Interviewer: Which surface of the target does this binder cover? The target is a DUF1641 domain-containing protein from Candidatus Syntrophoarchaeum butanivorans, possibly just one domain of it.

Its sequence is: MIGVAQDETIVIPGLEPSEIETLREILGTIGFLKSYMNDQMIHDLSEALSTTFKLVNILLSTDLIEIMERAMQDPDLDRALLDPIGVMEKYTSGELDEEAEEYMERGMGIMMALLIALGKASTHL

The starting minibinder, 71 residues long, is: SSEEEEKSKKLAKPFKKHRSQLIELKNKLTKRLERLQKKGNGDGEKIERTKQKIKILQKLITIDSVIIESL

Computed backbone of the complex, before any changes:
């Protein structure tokens, strides 16, 4: 039976216990895979990791993750999935508070920047 | 054993590169935080977001370091 009953407490400065447990599982998986993979498979895994890390770095270099997390917690987003007409009426009625109007302007700016970036990327394909 | 060491080196390579990239990004964000703090007024939310990113980057750097060492 592989590794099920291991009861070790390891402290790594700066990491929470759940993060340490995840790291332990990652190390175990890497060790297991290393034992069974040939050189070509190791190379392919290394390339996949490099690609994945590039994507993670892009996400970390922007505010995108935090913006998406806050958006997913907004009750109007939940309501729009169920009643988009009602949410539309709220935002077009002119009764938006000042904070909501600022967030709408920010959202439009992000969307416009994304569209322009996609347009630029598509011209180099 | 020599074969095992070679596999460990190949697999450690993307983590070493990633760690270097994270350190560079952390340094850039630390400079951004310094500039934001010098400006003062009205950007407390952006300052806090930048601090949280730096904290996350340090955690990822630590994780990469542990993985590299264990390989």
């Amino acid at each position: 039976m592989i590794g099920v009953a291991q009861d070790e407490t390891i402290v790594i400065p700066g990491l929470e216990p759940s993060e340490i447990e995840t790291l332990r599982e990652i190390l175990g998986t890497i060790g297991f895979l290393k034992s069974y993979m040939n050189d070509q498979m190791i190379h392919d895994l290394s390339e996949a990791l490099s690609t994945t890390f590039k994507l993670v770095n892009i996400l970390l270099s922007t505010d995108l993750i935090e913006i998406m997390e806050r958006a997913m917690q907004d009750p109007d987003l939940d309501r729009a999935l169920l009643d988009p007409i009602g949410v539309m009426e709220k935002y077009t009625s002119g009764e938006l508070d000042e904070e909501a109007e600022e967030y709408m302007e920010r959202g439009m700016g992000i969307m416009m920047a994304l569209l322009i970036a996609l347009g630029k990327a598509s011209t180099h394909l | 054993s020599s074969e095992e060491e070679e596999k460990s080196k190949k697999l450690a390579k993307p983590f070493k590169k990633h760690r270097s990239q994270l350190i560079e990004l952390k340094n850039k964000l630390t400079k951004r935080l310094e500039r934001l703090q010098k400006k003062g007024n009205g950007d407390g939310e952006k300052i806090e977001r930048t601090k949280q990113k730096i904290k996350i980057l340090q955690k990822l750097i630590t994780i990469d370091s542990v993985i590299i060492e264990s390989l």

Designer: The binder's two helices cover a mostly helical surface, rich in hydrophobic side chains with charged residues among them. The structures and the effects on binding are all computed judgments about the interface, not measurements.

Interviewer: The starting design is our template until a candidate outranks it. What happens with Pro14 to Phe and Leu25 to Tyr, in the binder's first helix?

Designer: That candidate is predicted to bind far more weakly. Pro14 originally nestles against target Ser46, Leu49, Ser50 and Phe53, while Leu25 meets target Leu60 and Ser61. The aromatic rings may be too bulky there, but the mutant cannot be placed reliably, so that is an inference.

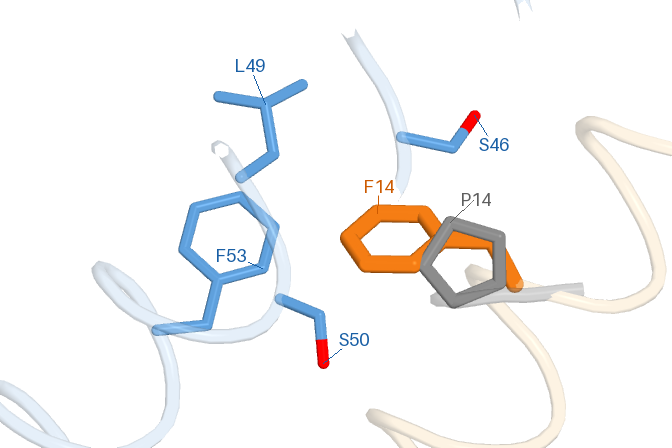
Binder Pro14 to Phe, with the old side chain gray, the new one orange, and target Ser46, Leu49, Ser50 and Phe53 blue. Here and below, any dashes link polar atoms that lie close in one sampled model; the text goes by what most predictions agree on, which may be fewer bonds.

Interviewer: How about Leu11 to Gln in the first helix, with Leu57 to Ile in the second?

Designer: Predicted binding is greatly reduced, and the binder's position becomes uncertain. In the template, Leu11 touches target Leu45 and Leu57 grazes target Leu60. Putting a polar amide against a hydrophobic surface is a plausible cost, though the isoleucine could contribute.

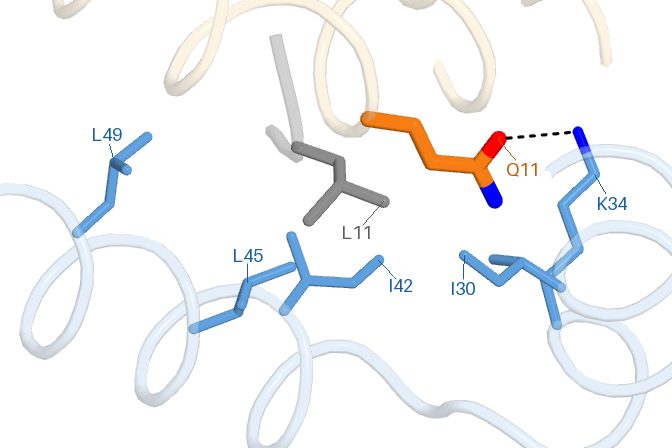
Binder Leu11 to Gln, with target Ile30, Lys34, Ile42, Leu45 and Leu49.

Interviewer: And Ser8 to Val with Leu11 to Tyr?

Designer: It ranks far lower, with no dependable placement. Valine cannot make the hydrogen bond from Ser8 to target Lys34, and tyrosine brings bulk and a hydroxyl where leucine meets target Leu45. Either could be responsible.

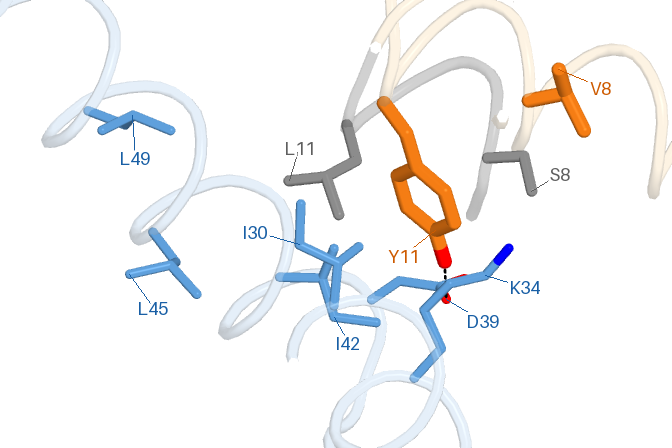
Binder Leu11 to Tyr and Ser8 to Val, with target residues including Lys34, Ile42 and Leu45.

Interviewer: In the second helix, what do Arg49 to Glu and Lys53 to Phe do?

Designer: They are expected to reduce affinity sharply. Both original residues form salt bridges with target Asp63, and Lys53 also hydrogen-bonds to the backbone of target Thr62. No reliable arrangement emerges, perhaps because both bridges go and a negative charge arrives near the target's acidic Asp63 and Glu66.

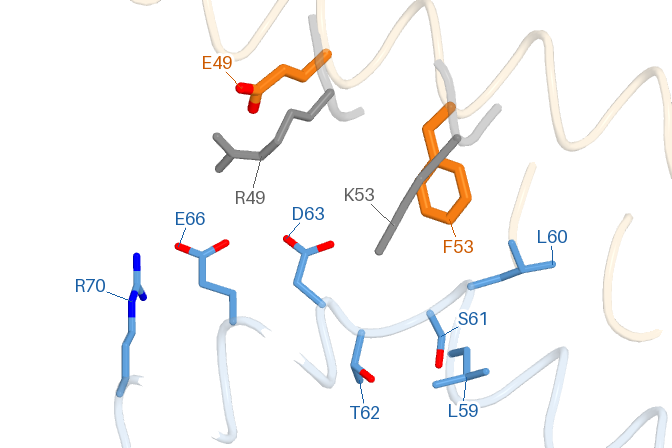
Binder Lys53 to Phe and Arg49 to Glu, with target residues including Thr62, Asp63 and Glu66.

Interviewer: What about Pro14 to Leu with Lys53 to Ile?

Designer: This comes out far behind in the prediction, again without a trustworthy placement. Isoleucine cannot keep the lysine's polar links to target Thr62 and Asp63, and leucine may crowd the spot that proline occupies.

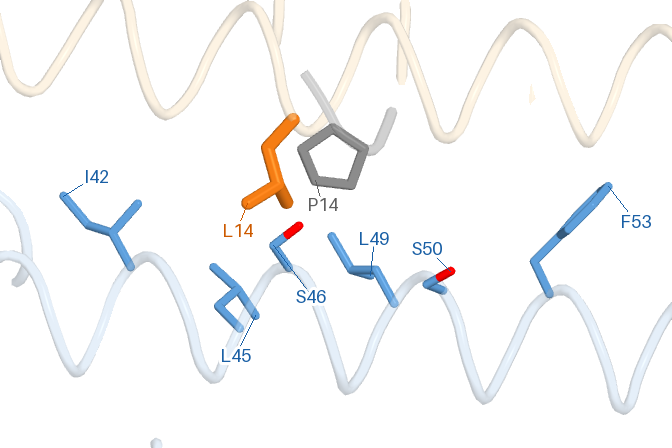
Binder Pro14 to Leu, with target residues including Ser46, Leu49 and Phe53.

Interviewer: How do Arg49 to Phe and Gln52 to Arg fare?

Designer: The candidate is predicted to bind more tightly and becomes the template. Arg49 pairs with target Asp63 but also sits near the like charge of target Arg70. Phe49 avoids that repulsion and lies against target Glu66 and Glu69. Arg52 forms a salt bridge with that same Glu69, whereas glutamine has no steady partner, and binder Lys53 gains contact with target Leu60. Moving the positive charge probably helps, though the mutations are not separated.

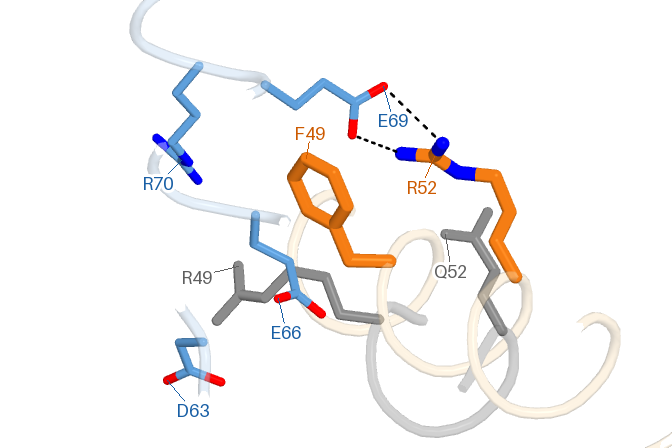
Binder Arg49 to Phe and Gln52 to Arg, with target Asp63, Glu66, Glu69 and Arg70.

Interviewer: What comes of Pro14 to Trp and His18 to Trp, in the first helix?

Designer: Predicted binding is much reduced. Of the proline's target contacts, Trp14 keeps only Ser46, while Trp18 meets target Phe53 just as histidine does. The backbone hydrogen bond from binder Lys10 to target Ser46 also disappears. These large rings seem to spoil the close fit.

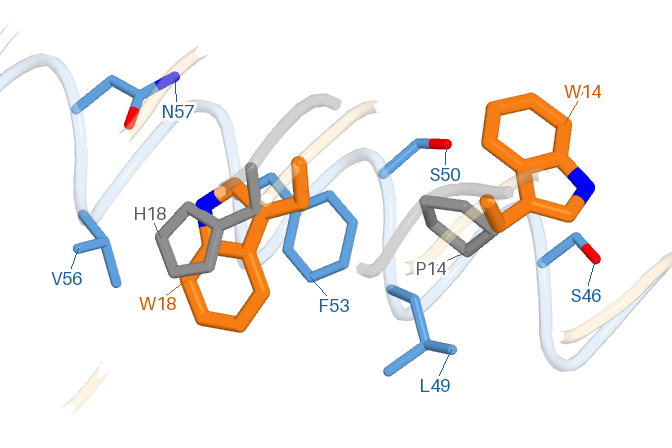
Binder Pro14 to Trp and His18 to Trp, with target residues including Ser46, Leu49 and Phe53.

Interviewer: And Thr50 to Val with Ser70 to Glu, in the second?

Designer: Predicted binding is essentially unchanged, so the template stays. Position 50 has no steady target contact either way, and position 70 touches target Leu27 as serine or glutamate. A new contact between binder Val66 and target Ile12 brings no evident benefit.

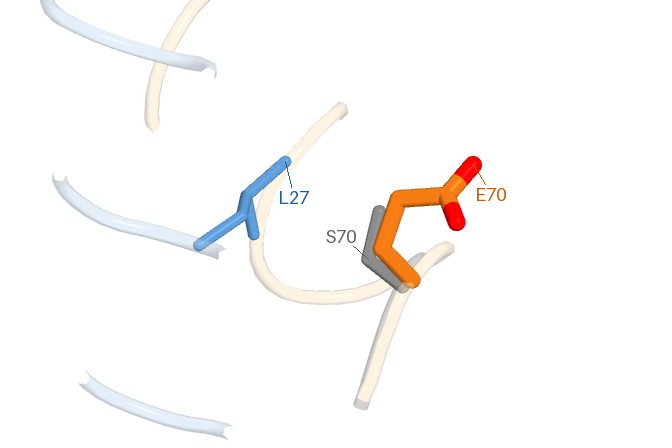
Binder Ser70 to Glu, with target Leu27.

Interviewer: What is the prediction for Lys7 to Ala and Leu11 to Glu?

Designer: The candidate ranks far lower and cannot be positioned with confidence. Alanine removes the side chain that hydrogen-bonds to the target's Met37 backbone and touches its Ile42. Leu11 in this template lies against target Lys34, Ile42 and Leu45, where burying a carboxylate is probably costly despite the nearby lysine.

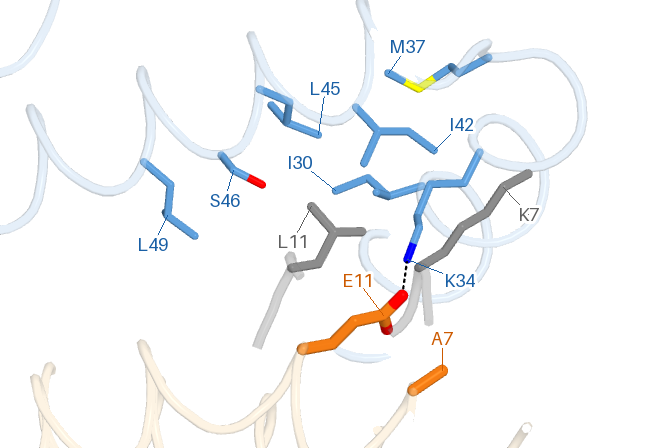
Binder Leu11 to Glu and Lys7 to Ala, with target residues including Lys34, Met37, Ile42 and Leu45.

Interviewer: How about Glu4 to Gln with Phe49 to Tyr?

Designer: It comes out about level in the prediction and is not kept. Position 4 trades a salt bridge with target Lys34 for a hydrogen bond to that residue's backbone. Tyr49 still meets target Glu66, though no longer Glu69. Both positions appear to accept these similar side chains.

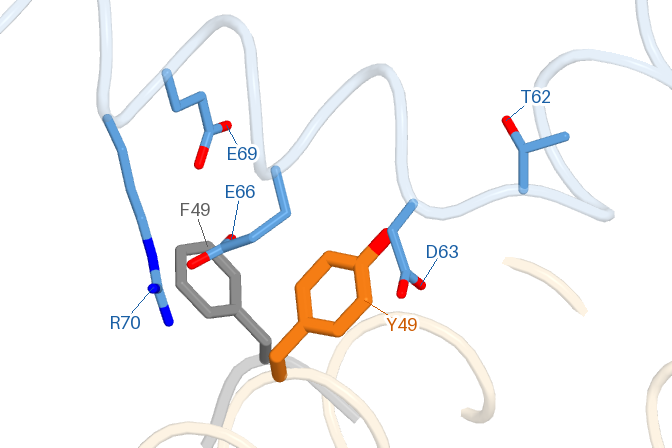
Binder Phe49 to Tyr, with target residues including Glu66, Glu69 and Arg70.

Interviewer: And Leu11 to Val with Lys59 to His?

Designer: It ranks about the same, leaving the template in place. Val11 touches target Lys34, Met37 and Ile42. His59 loses the lysine's contact with target Leu15 and its salt bridge to Glu19, and only brushes target Gly14. However, the binder shifts: its Lys10 pairs with target Asp39, and its Pro14 and Phe15 reach target Leu45, which may offset the losses.

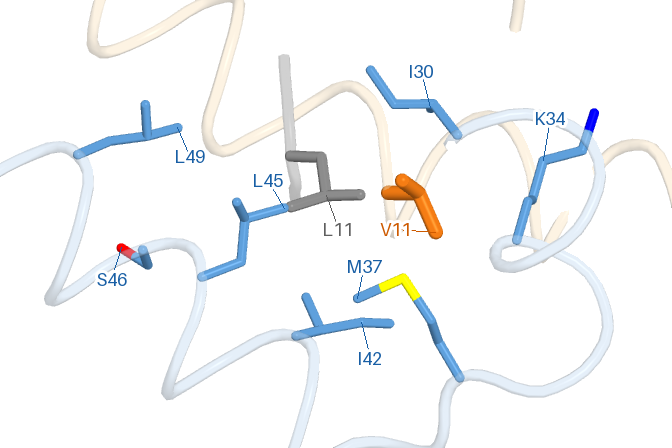
Binder Leu11 to Val, with target residues including Lys34, Met37 and Ile42.

Interviewer: What do Lys7 to Arg and Leu25 to Ile do?

Designer: They leave predicted binding about where it is, and neither is carried forward. Arg7 keeps contact with target Ile42 but loses the hydrogen bond to the Met37 backbone. Ile25 stays on target Ser61 and exchanges Leu60 for Asn57. Preserving charge and hydrophobic character may be enough here.

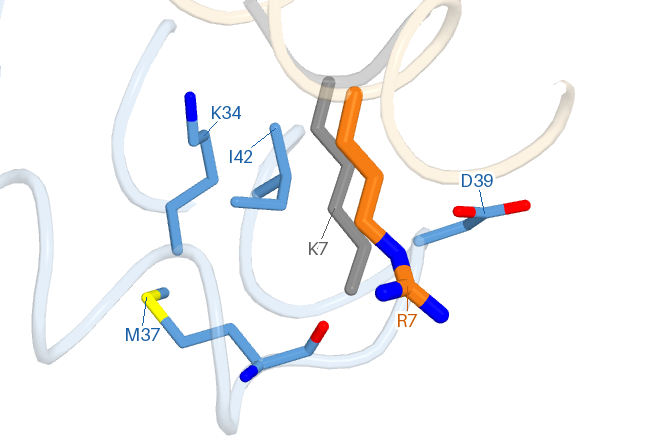
Binder Lys7 to Arg, with target Lys34, Met37, Asp39 and Ile42.

Interviewer: What about Glu45 to Asp and Leu57 to Tyr, in the second helix?

Designer: That pair is expected to reduce affinity greatly, and no convincing complex emerges. The shorter aspartate may not reach target Arg70, the salt-bridge partner of Glu45. Leu57 only skims target Leu60, so a tyrosine there might crowd the interface or disturb the binder's own packing.

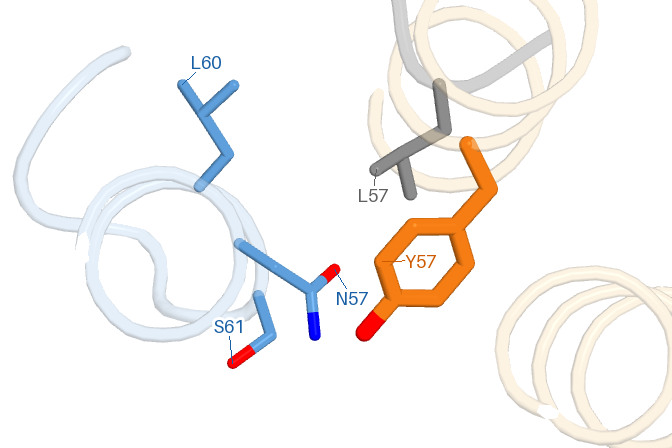
Binder Leu57 to Tyr, with target Asn57, Leu60 and Ser61.

Interviewer: And Arg52 to His with Ile63 to Leu?

Designer: This candidate is predicted to bind more weakly. Histidine, shorter and mostly neutral, loses the salt bridge to target Glu69, while position 63 moves from target Leu15 to Leu23. That fits a useful role for Arg52, although the altered hydrophobic contact could matter too.

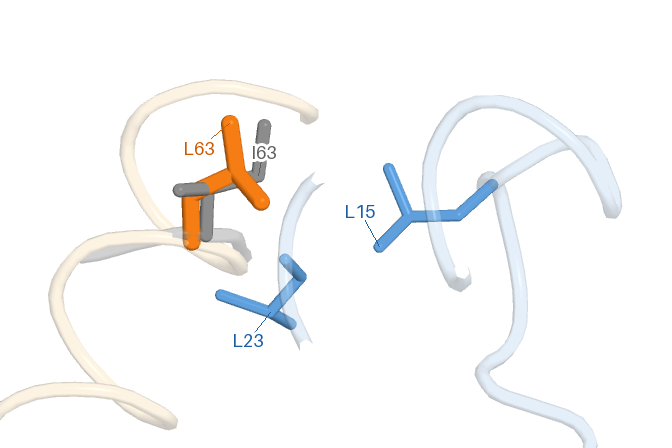
Binder Ile63 to Leu, with target Leu15 and Leu23.

Interviewer: How do His18 to Leu and Leu29 to Phe fare, in the first helix?

Designer: Predicted binding is improved, and both enter the template. Leu18 keeps the contact with target Phe53 using a fully nonpolar side chain, and Phe29 reaches target Leu60, whereas Leu29 has no steady partner. Better hydrophobic coverage is a plausible reason. Other contacts rearrange too: binder Lys10 gains a salt bridge to target Asp39 and loses its hydrogen bond to Ser46, and binder Phe15 takes over from Leu11 against target Leu45.

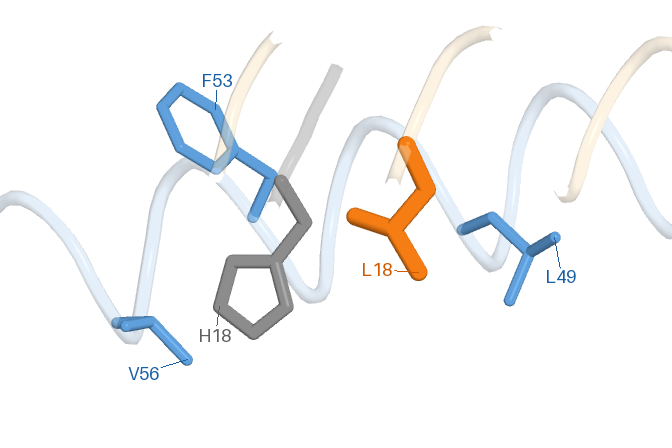
Binder His18 to Leu, with target Leu49, Phe53 and Val56.

Interviewer: What happens with the binder's Gln21 to Ile and Leu60 to Asn?

Designer: The candidate falls far behind in the prediction. Position 21 moves from target Phe53 to Asn57, and Asn60 loses the leucine's contact with target Val56. The recent rearrangement around binder Lys10, Leu11 and Phe15 also reverses. A polar asparagine may suit this hydrophobic region poorly, but its effect is not isolated.

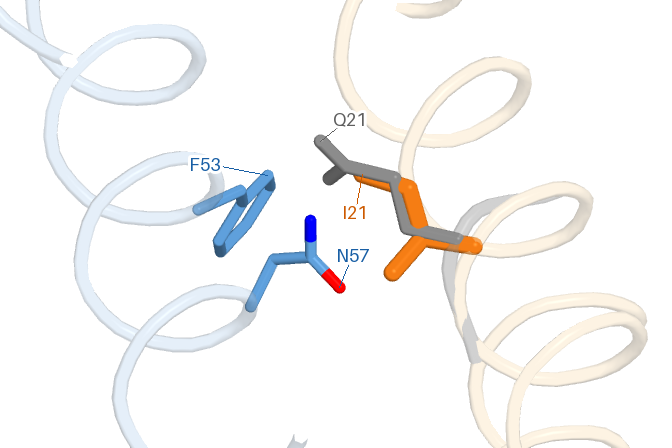
Binder Gln21 to Ile, with the old binder laid onto the new pose, beside target Phe53 and Asn57.

Interviewer: And Pro14 to Val with Leu22 to Tyr?

Designer: Together they are expected to enhance affinity, giving a new template. Val14 touches target Ser46, as proline does by this stage. Tyr22 keeps the leucine's contact with target Phe53 and adds Val56, while binder Leu18 and Leu60 lose their respective contacts with those residues. Valine may be compact enough where larger replacements are not, though those come with different partner mutations and templates.

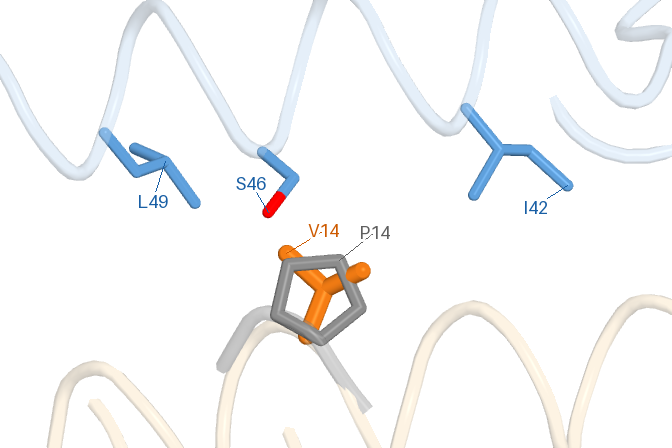
Binder Pro14 to Val, with target Ile42, Ser46 and Leu49.

Interviewer: What about Lys7 to Leu with Leu57 to Ala?

Designer: It ranks lower. Leu7 touches target Ile42 but cannot make the lysine's hydrogen bonds to the backbone of target Ser35 and Met37. Ala57 loses the contact that Leu57 now makes with target Leu60. New contacts from binder Lys28 and Phe29 to target Ser61 apparently do not compensate.

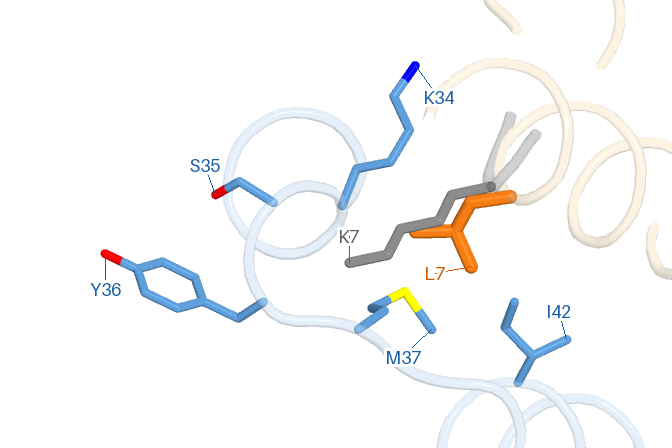
Binder Lys7 to Leu, with target residues including Ser35, Met37 and Ile42.

Interviewer: How do Leu11 to Phe and Phe49 to Leu compare?

Designer: Predicted binding is reduced, so the template stays. Phe11 adds target Ile30 and Leu45 to the leucine's partners, and Leu49 still meets target Glu66. Binder Glu4 loses touch with target Lys34, but the contacts do not clearly explain the decline.

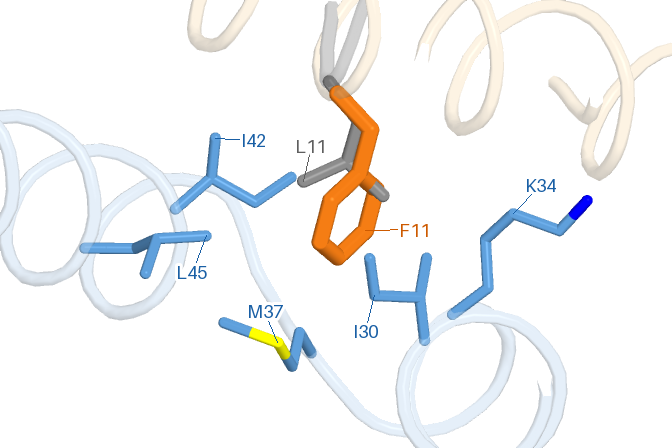
Binder Leu11 to Phe, with target Ile30, Lys34, Met37, Ile42 and Leu45.

Interviewer: Which design is best overall?

Designer: The one carrying Pro14 to Val, His18 to Leu, Leu22 to Tyr, Leu29 to Phe, Arg49 to Phe and Gln52 to Arg. It is predicted to bind far more tightly than the start, with a confidently modelled interface.

Its sequence is: SSEEEEKSKKLAKVFKKLRSQYIELKNKFTKRLERLQKKGNGDGEKIEFTKRKIKILQKLITIDSVIIESL

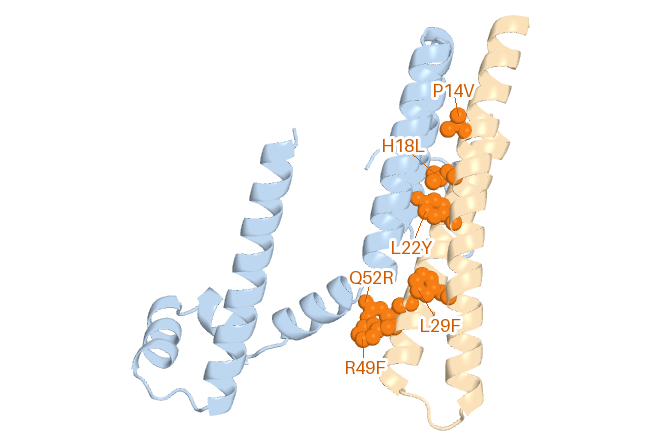
The whole final complex, target pale blue and binder pale orange, with side chains that differ from the start as orange spheres.

Interviewer: What does this target want from a binder?

Designer: The predictions favor broad hydrophobic coverage. In the first helix, that means an aliphatic residue at 11 against target Met37 and Ile42, a compact one at 14, and Phe15 and Leu18 over target Leu49. Aromatics at 22 and 29 cover target Phe53, Val56 and Leu60. In the second helix, Ile63, Val66 and Ile67 cover the target's Leu15, Leu23 and Leu27.

Around these, the predictions favor matched polar groups: binder Lys7 and Ser8 hydrogen-bonding to the target's stretch from Lys34 to Met37, Lys53 bonding to the target backbone, Glu45 facing target Arg70, and Arg52 facing target Glu69 beside an aromatic at 49.

They disfavor bulky residues at 14, polar ones at binder positions 11 and 60, aromatics at 11, and nonpolar replacements for Lys7 or Lys53. Because the mutations come in pairs, each of these preferences remains an inference.